Our target is a DNA stabilization protein from Xanthomonadaceae: MTTVAQIVARSLRLLRVVDSNEAPEAEDFETARIALNGMMRRWEANGLALGWQPVETLAETLPAPAEAEQAIAYNLALILRPEYGANLEPDVVQTANEGLAELRRDMLVANPLVLRQRLPGCGRYNIYTDEYEG

Our starting binder is a nanobody of 122 residues: QVQLQESGGGLVQPGGSLRLSCSASGSTRGIISMGWYRQALGKQRELVANISIDGSTHYIDSVKGRFTISRDNAKNMVYLQMNSLKPEDTAVYFCNAIVVDFREDFELYNYWGQGTQVTVSS

Modelled complex:
Amino acid sequence: MTTVAQIVARSLRLLRVVDSNEAPEAEDFETARIALNGMMRRWEANGLALGWQPVETLAETLPAPAEAEQAIAYNLALILRPEYGANLEPDVVQTANEGLAELRRDMLVANPLVLRQRLPGCGRYNIYTDEYEG
Amino acid sequence: QVQLQESGGGLVQPGGSLRLSCSASGSTRGIISMGWYRQALGKQRELVANISIDGSTHYIDSVKGRFTISRDNAKNMVYLQMNSLKPEDTAVYFCNAIVVDFREDFELYNYWGQGTQVTVSS
Repeated sequence: MTTVAQIVARSLRLLRVVDSNEAPEAEDFETARIALNGMMRRWEANGLALGWQPVETLAETLPAPAEAEQAIAYNLALILRPEYGANLEPDVVQTANEGLAELRRDMLVANPLVLRQRLPGCGRYNIYTDEYEG
Repeated sequence: QVQLQESGGGLVQPGGSLRLSCSASGSTRGIISMGWYRQALGKQRELVANISIDGSTHYIDSVKGRFTISRDNAKNMVYLQMNSLKPEDTAVYFCNAIVVDFREDFELYNYWGQGTQVTVSS
């Protein structure tokens, strides 16, 4: 079982955010938790319905499937980058983008009718991926 | 290194109350979360309540409205007020802290107290 703290820690490691000023380490984790809720809400609004429920503490289990964990951690690092002034290696950016694209493909194949119902203004079947479907 | 010490457990009748305390000492700078878990005989250890440094709380459904977690940041103390106790609350209660090692690649460590027995029986 992966916790919110574990996903946040993974994202912060990717950013290599090591702040030695008086800001506490828990503050960085809380900032990341808030960003995580925002990112996942945006993903759901944009067609990736993973059944997200906002997380209130770092100790709770991540409410996402295990196959989504890497994509979540890497994309959270992308979201947090401007707040920390960090540079991400191109490999991290590529993995983040590929992970999100994989989730979109897997989600549409597994649950096309559910995705249509969850997306305001969405069309039918797979038209919300970047891939041509005809 | 973080050391956790619990107190306040005991035997109580159904409907009674207990207040658990947990003090944290040692290298407490990296604590990102503190909370209480419990383990009943023959069951897995489960989260009961958690409190973040900003004061946000989380409870499992079976204790909501009956248990209250609070903290005193100046003393590194966390409290669990347990009211309206039921026999199913009988368990060993463990204080937990999640600590990040800021200098060791954000490694996460769970620290546990030794546990305090809470027994609810008539």

The site combines a helical surface of the target, including A5, L12, R13, A26, F29 and E30, with loop residues at E25 and from E56 to E60. The binder's CDR1 sets I32 against a nonpolar patch, CDR2 lies by target A26, E30 and T57, and CDR3 spreads mostly hydrophobic side chains across the helices and neighboring loops.

I number each chain sequentially, with no antibody numbering scheme. Every structure and every change in binding here is a computed prediction, and none has been measured. We compare each trial with the baseline, the best design so far.

## Trial 1: I32T

With I32T in place, the binder is predicted to underperform the baseline. In CDR1, I32 rests against target A26, F29 and L58. Threonine is smaller and brings a hydroxyl to that greasy patch. The variant has no reliable pose, but I suspect the patch prefers isoleucine's nonpolar shape.

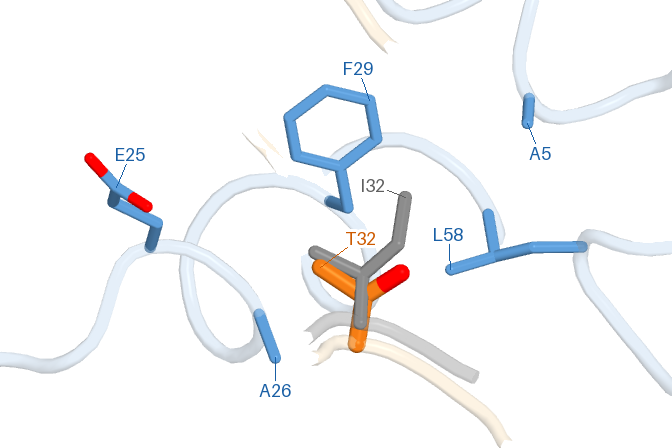
I32T laid onto the baseline pose, with the old side chain in gray, the new one in orange and target residues, including A26, F29 and L58, in blue. Throughout, dashed lines are the polar contacts of just the one model drawn; the description keeps to bonds found in a majority of the models.

## Trial 2: G30P

For G30P, the computed verdict is detrimental. G30, also in CDR1, makes no lasting contact with the target, and the variant cannot be placed with confidence, so contacts don't explain this. Proline may restrict a backbone that needs glycine's freedom.

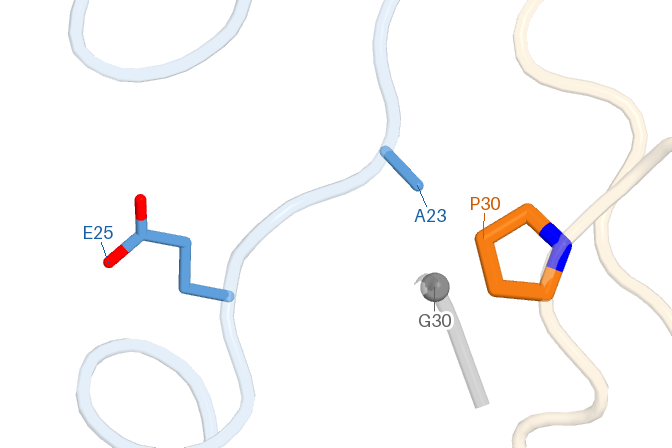
G30P, shown with target A23 and E25.

## Trial 3: G30L

I'd call G30L a predicted loser for binding the target. There is no steady contact to lose and no dependable new pose to inspect. Since leucine and proline both fall short, my inference is that the loop needs glycine's small size or flexibility.

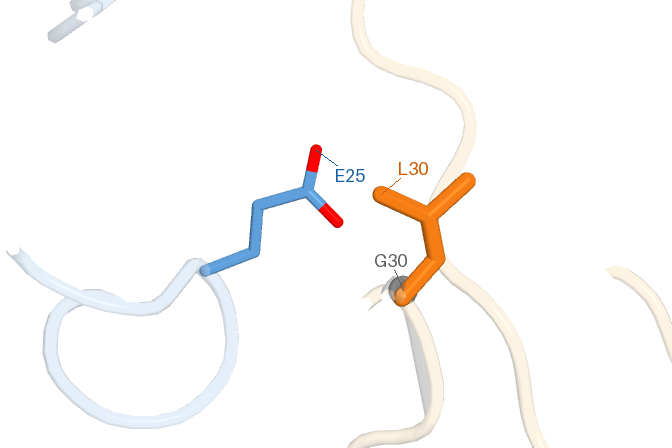
G30L laid onto the baseline pose, with target E25.

## Trial 4: I32L

The I32L variant probably binds the target worse, according to the prediction. Leucine is as large and about as greasy as isoleucine but branches farther from the backbone. Its placement is uncertain, though the result suggests that shape matters against target A26, F29 and L58.

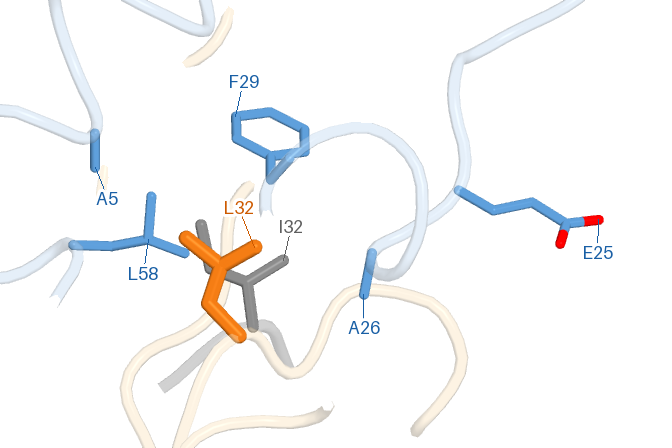
I32L, shown with target A26, F29 and L58.

## Trial 5: F102W

F102W may make the binder less potent than the baseline, as modelled. In CDR3, F102 lies against target E25. Tryptophan keeps an aromatic face but adds a second ring, perhaps more than this spot accommodates. Without a trustworthy pose, that remains a guess.

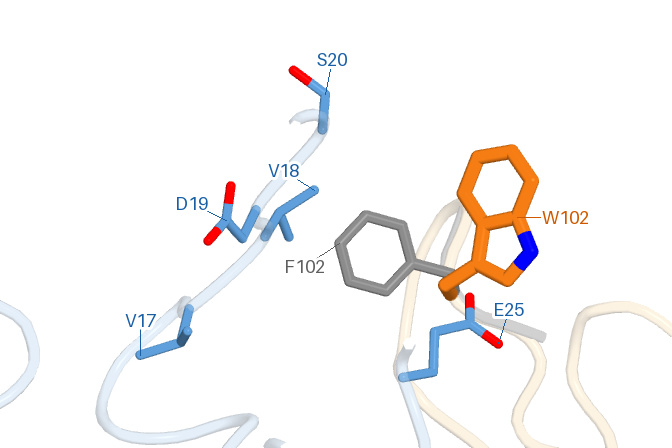
F102W laid onto the baseline pose, with target V17 to S20 and E25.

## Trial 6: H58S

Once H58S is made, the predicted interaction with the target is undermined. The binder's H58, in CDR2, leans on target T57. Serine is probably too short to replace the ring's packing, although the variant's own contacts are unresolved.

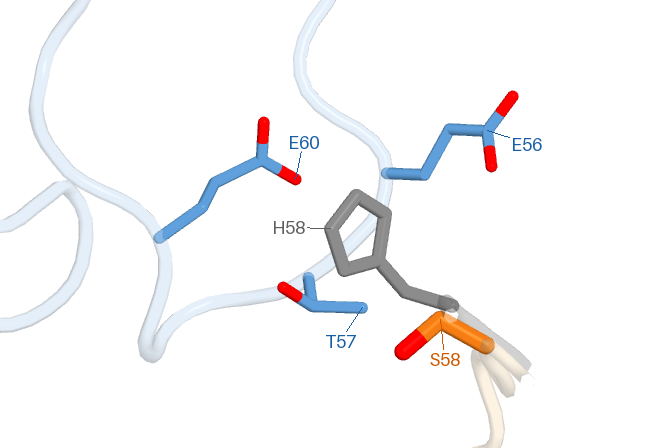
H58S, shown with target E56, T57 and E60.

## Trial 7: I98H

With I98H in place, the modelled binder appears to fall behind the baseline. I98, in CDR3, meets target A59, whose methyl group suits a nonpolar partner. No clear pose emerges with histidine, and a flat, polar ring is plausibly a poorer match.

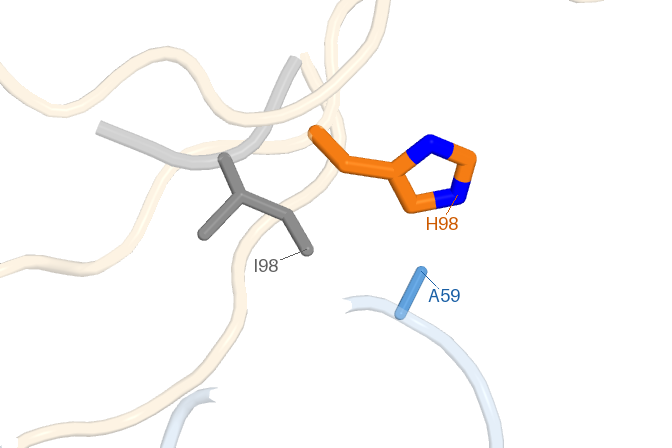
I98H, shown with target A59.

## Trial 8: R29L

The predicted verdict on R29L is detrimental. R29, in CDR1, forms a salt bridge with target E25, which uncharged leucine cannot do. Losing that attraction is a likely cause, though we cannot say where the leucine ends up.

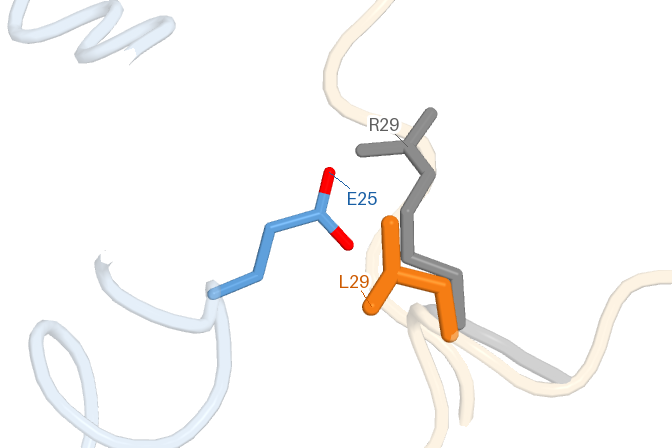
R29L laid onto the baseline pose, with target E25.

## Trial 9: I31Q

I'd call I31Q a loss for predicted binding. The binder's I31 only grazes target A26, and the variant has no settled pose, so the contacts tell us little. Perhaps isoleucine supports the shape of CDR1 in a way that polar glutamine doesn't.

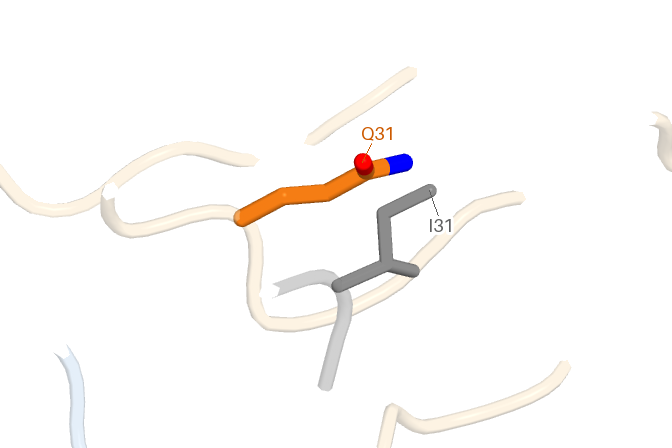
I31Q, with no target residue close enough to be drawn.

## Trial 10: F102I

The F102I variant is expected to bind the target worse. A branched side chain replaces the ring that lies on target E25, and the resulting arrangement is uncertain. Taking this with tryptophan, I infer that phenylalanine's size and flatness both matter.

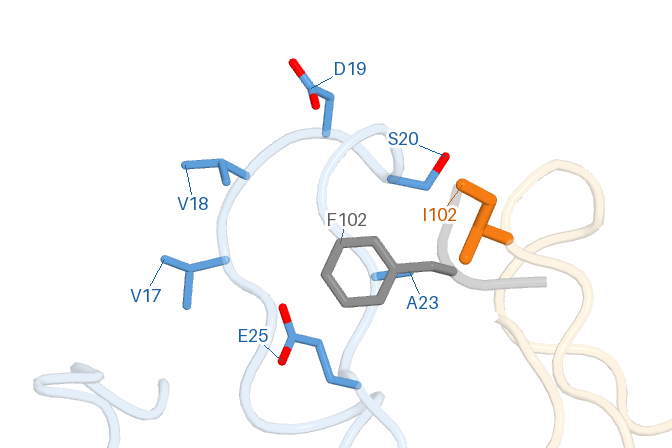
F102I, shown with target V17 to S20, A23 and E25.

## Trial 11: S52K

S52K may leave the binder less potent than the baseline, the computation suggests. S52, in CDR2, brushes target E30, so lysine could in principle pair with that acid. Yet no convincing pose appears. There may be too little room for so long a side chain.

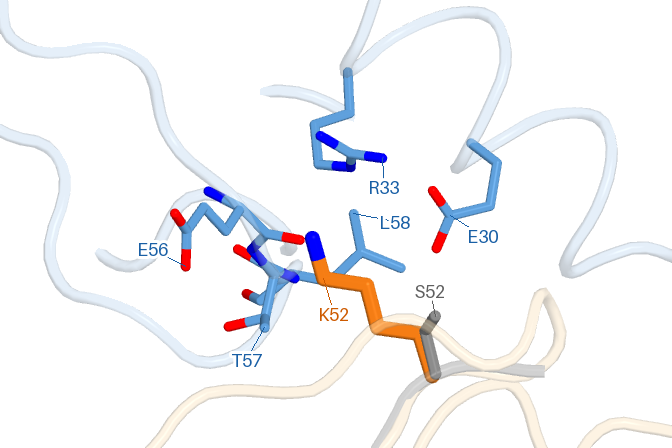
S52K laid onto the baseline pose, with target E30, R33 and E56 to L58.

## Trial 12: I32V

Once I32V is made, the computed interaction weakens. Valine branches like isoleucine but offers one carbon fewer to target A26, F29 and L58, and its pose is unreliable. Threonine, leucine and valine together suggest that this patch needs both isoleucine's reach and its branching.

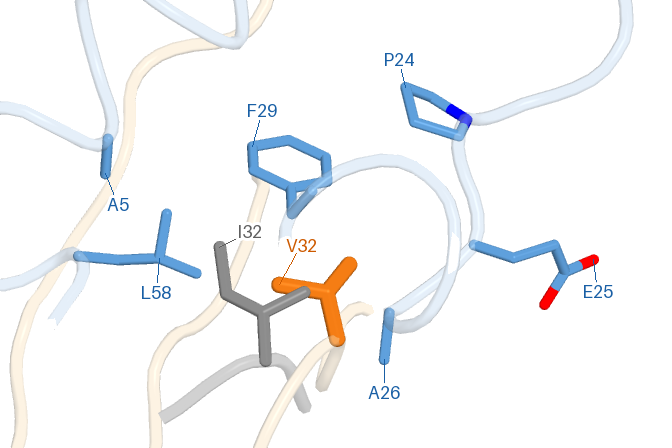
I32V, shown with target A26, F29 and L58.

## Trial 13: F106W

With F106W in place, the binder is predicted to trail the baseline. F106, in CDR3, sits against target L12 and R13, where a phenyl ring can cover leucine and the hydrocarbon stem of arginine. Tryptophan may be too bulky, though its position is too doubtful to show a clash. Our baseline is still the starting design.

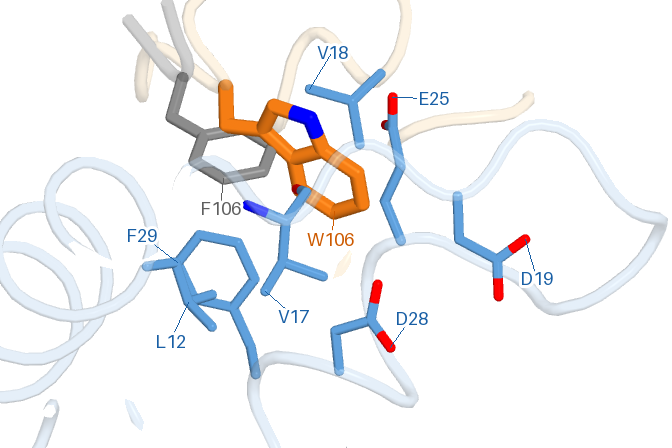
F106W laid onto the baseline pose, with target residues including L12, E25 and F29.

## Trial 14: T57A

For T57A, the computed verdict is beneficial. The binder's T57, in CDR2, only skims target E56, and alanine lightly touches both E56 and the target's own T57. The more telling change is nearby, where binder S52 gains a hydrogen bond to target E30. A smaller side chain may let the loop settle into position for that bond. We carry T57A forward.

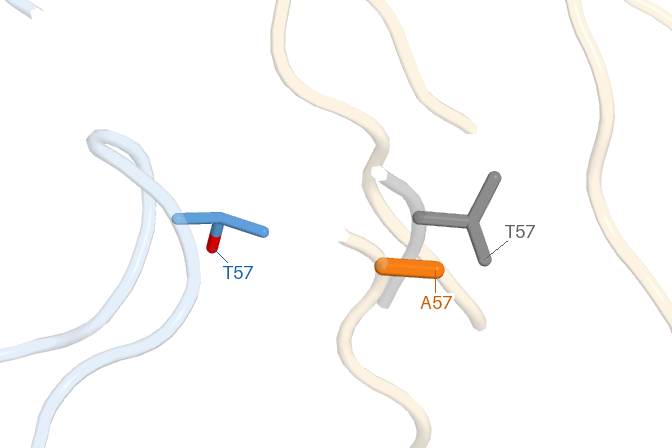
The binder's T57A, shown with the target's T57.

## Trial 15: R103E

I'd call R103E a predicted winner for binding the target. Neither arginine nor glutamate holds a steady contact from this CDR3 position, so direct contacts don't account for the gain. Reversing the charge might suit the target's basic R13 and R16 at a distance, but that is speculation. The baseline now carries T57A and R103E.

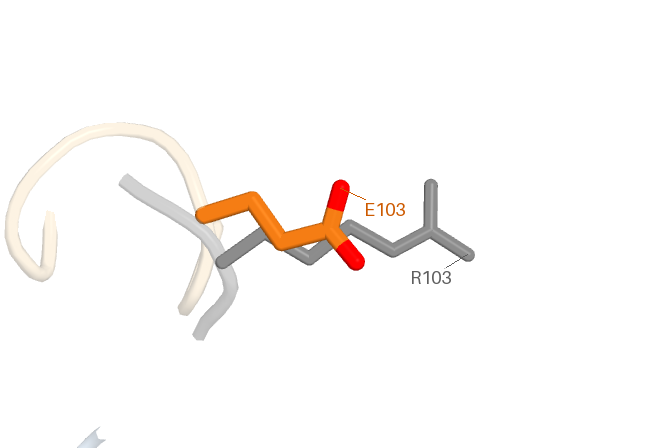
R103E, with no target residue near enough to be drawn.

## Trial 16: S33D

The S33D variant is predicted to bind the target far worse. S33, in CDR1, makes only glancing contact with target A59, and the variant yields no credible pose. Aspartate may be forcing a charge into a tight space on a surface that already has acidic residues. We keep serine.

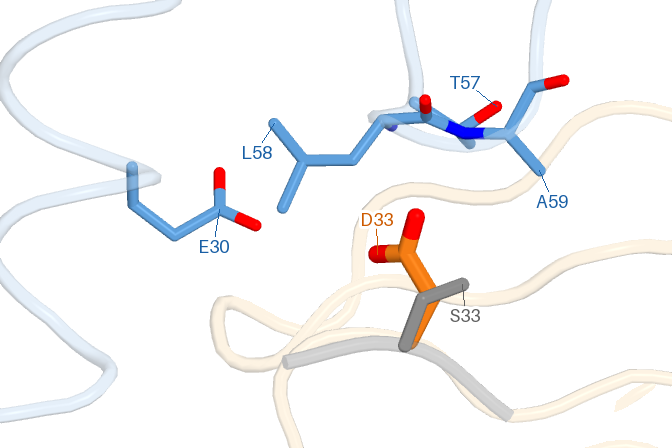
S33D laid onto the baseline pose, with target E30, T57, L58 and A59.

## Trial 17: S56G

S56G may leave the binder about as potent as the baseline, as modelled. S56, in CDR2, brushes target R33, E56 and T57, while glycine keeps no steady contact. Those light touches apparently contribute little. The baseline retains serine.

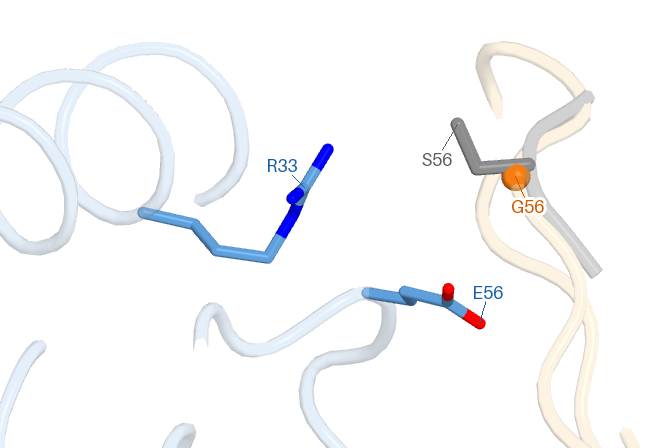
S56G, shown with target R33 and E56.

## Trial 18: N50S

Once N50S is made, the predicted interaction with the target is strengthened. N50, in CDR2, rests against target T57. Serine preserves that packing and adds a hydrogen bond to the same residue, probably because its shorter side chain puts a polar group at a better distance. We keep N50S.

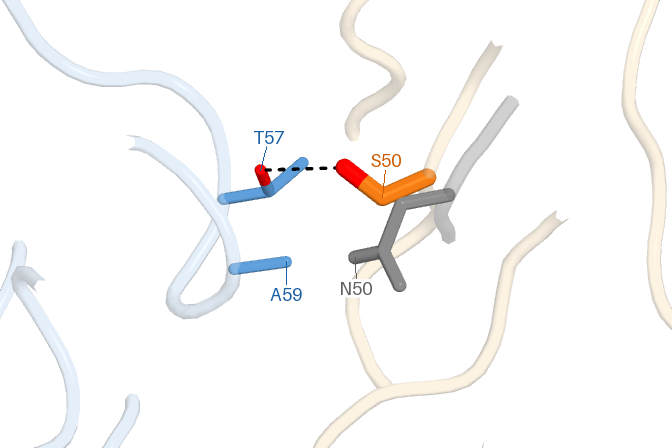
N50S, shown with target T57 and A59.

## The resulting design

Our best design combines N50S, T57A and R103E: QVQLQESGGGLVQPGGSLRLSCSASGSTRGIISMGWYRQALGKQRELVASISIDGSAHYIDSVKGRFTISRDNAKNMVYLQMNSLKPEDTAVYFCNAIVVDFEEDFELYNYWGQGTQVTVSS

It is predicted to bind far better than the starting design, with moderate confidence in the modelled interface.

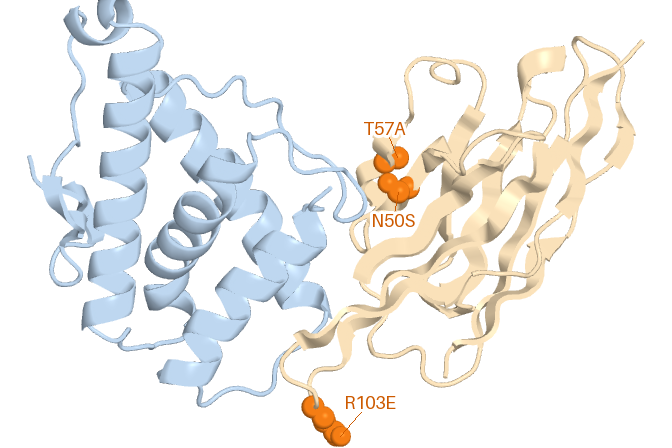
The whole final complex, with the target in pale blue, the binder in pale orange and side chains that differ from the start as orange spheres.

So what does this target want? First, the predictions favor closely fitted nonpolar side chains. Binder I32 covers target A26, F29 and L58, and even its near relatives fare worse. Binder F102 lies on target P24 and E25, with a backbone hydrogen bond to R16, while binder F106 meets target L12, R13, R16, P24 and F29. Binder I98 covers target A5 and A59. Binder V100 and L108 also rest on target F29, though no trial tests them.

Second, they favor small residues and hydrogen bonds in CDR2. Binder S50 bonds to target T57, and binder S52 to target E30 and the backbone of E56, with alanine preferred to threonine at binder position 57. Binder H58 does better with its ring, which lies against target T57 and E60 as the residue bonds to E56.

Charge needs more caution. Binder D54 and D105 form salt bridges with target R33 and R16 respectively, although D54 also sits near the like charge of target E30. Glutamate is favored at binder position 103 without a steady contact. Binder R29 beats leucine in the starting design, but its bridge to target E25 is not among the final contacts.

Finally, the predictions favor leaving the binder's G30, I31, I32 and both contacting phenylalanines alone. They argue against histidine at 98, serine at 58, lysine at 52 and, most strongly, aspartate at 33.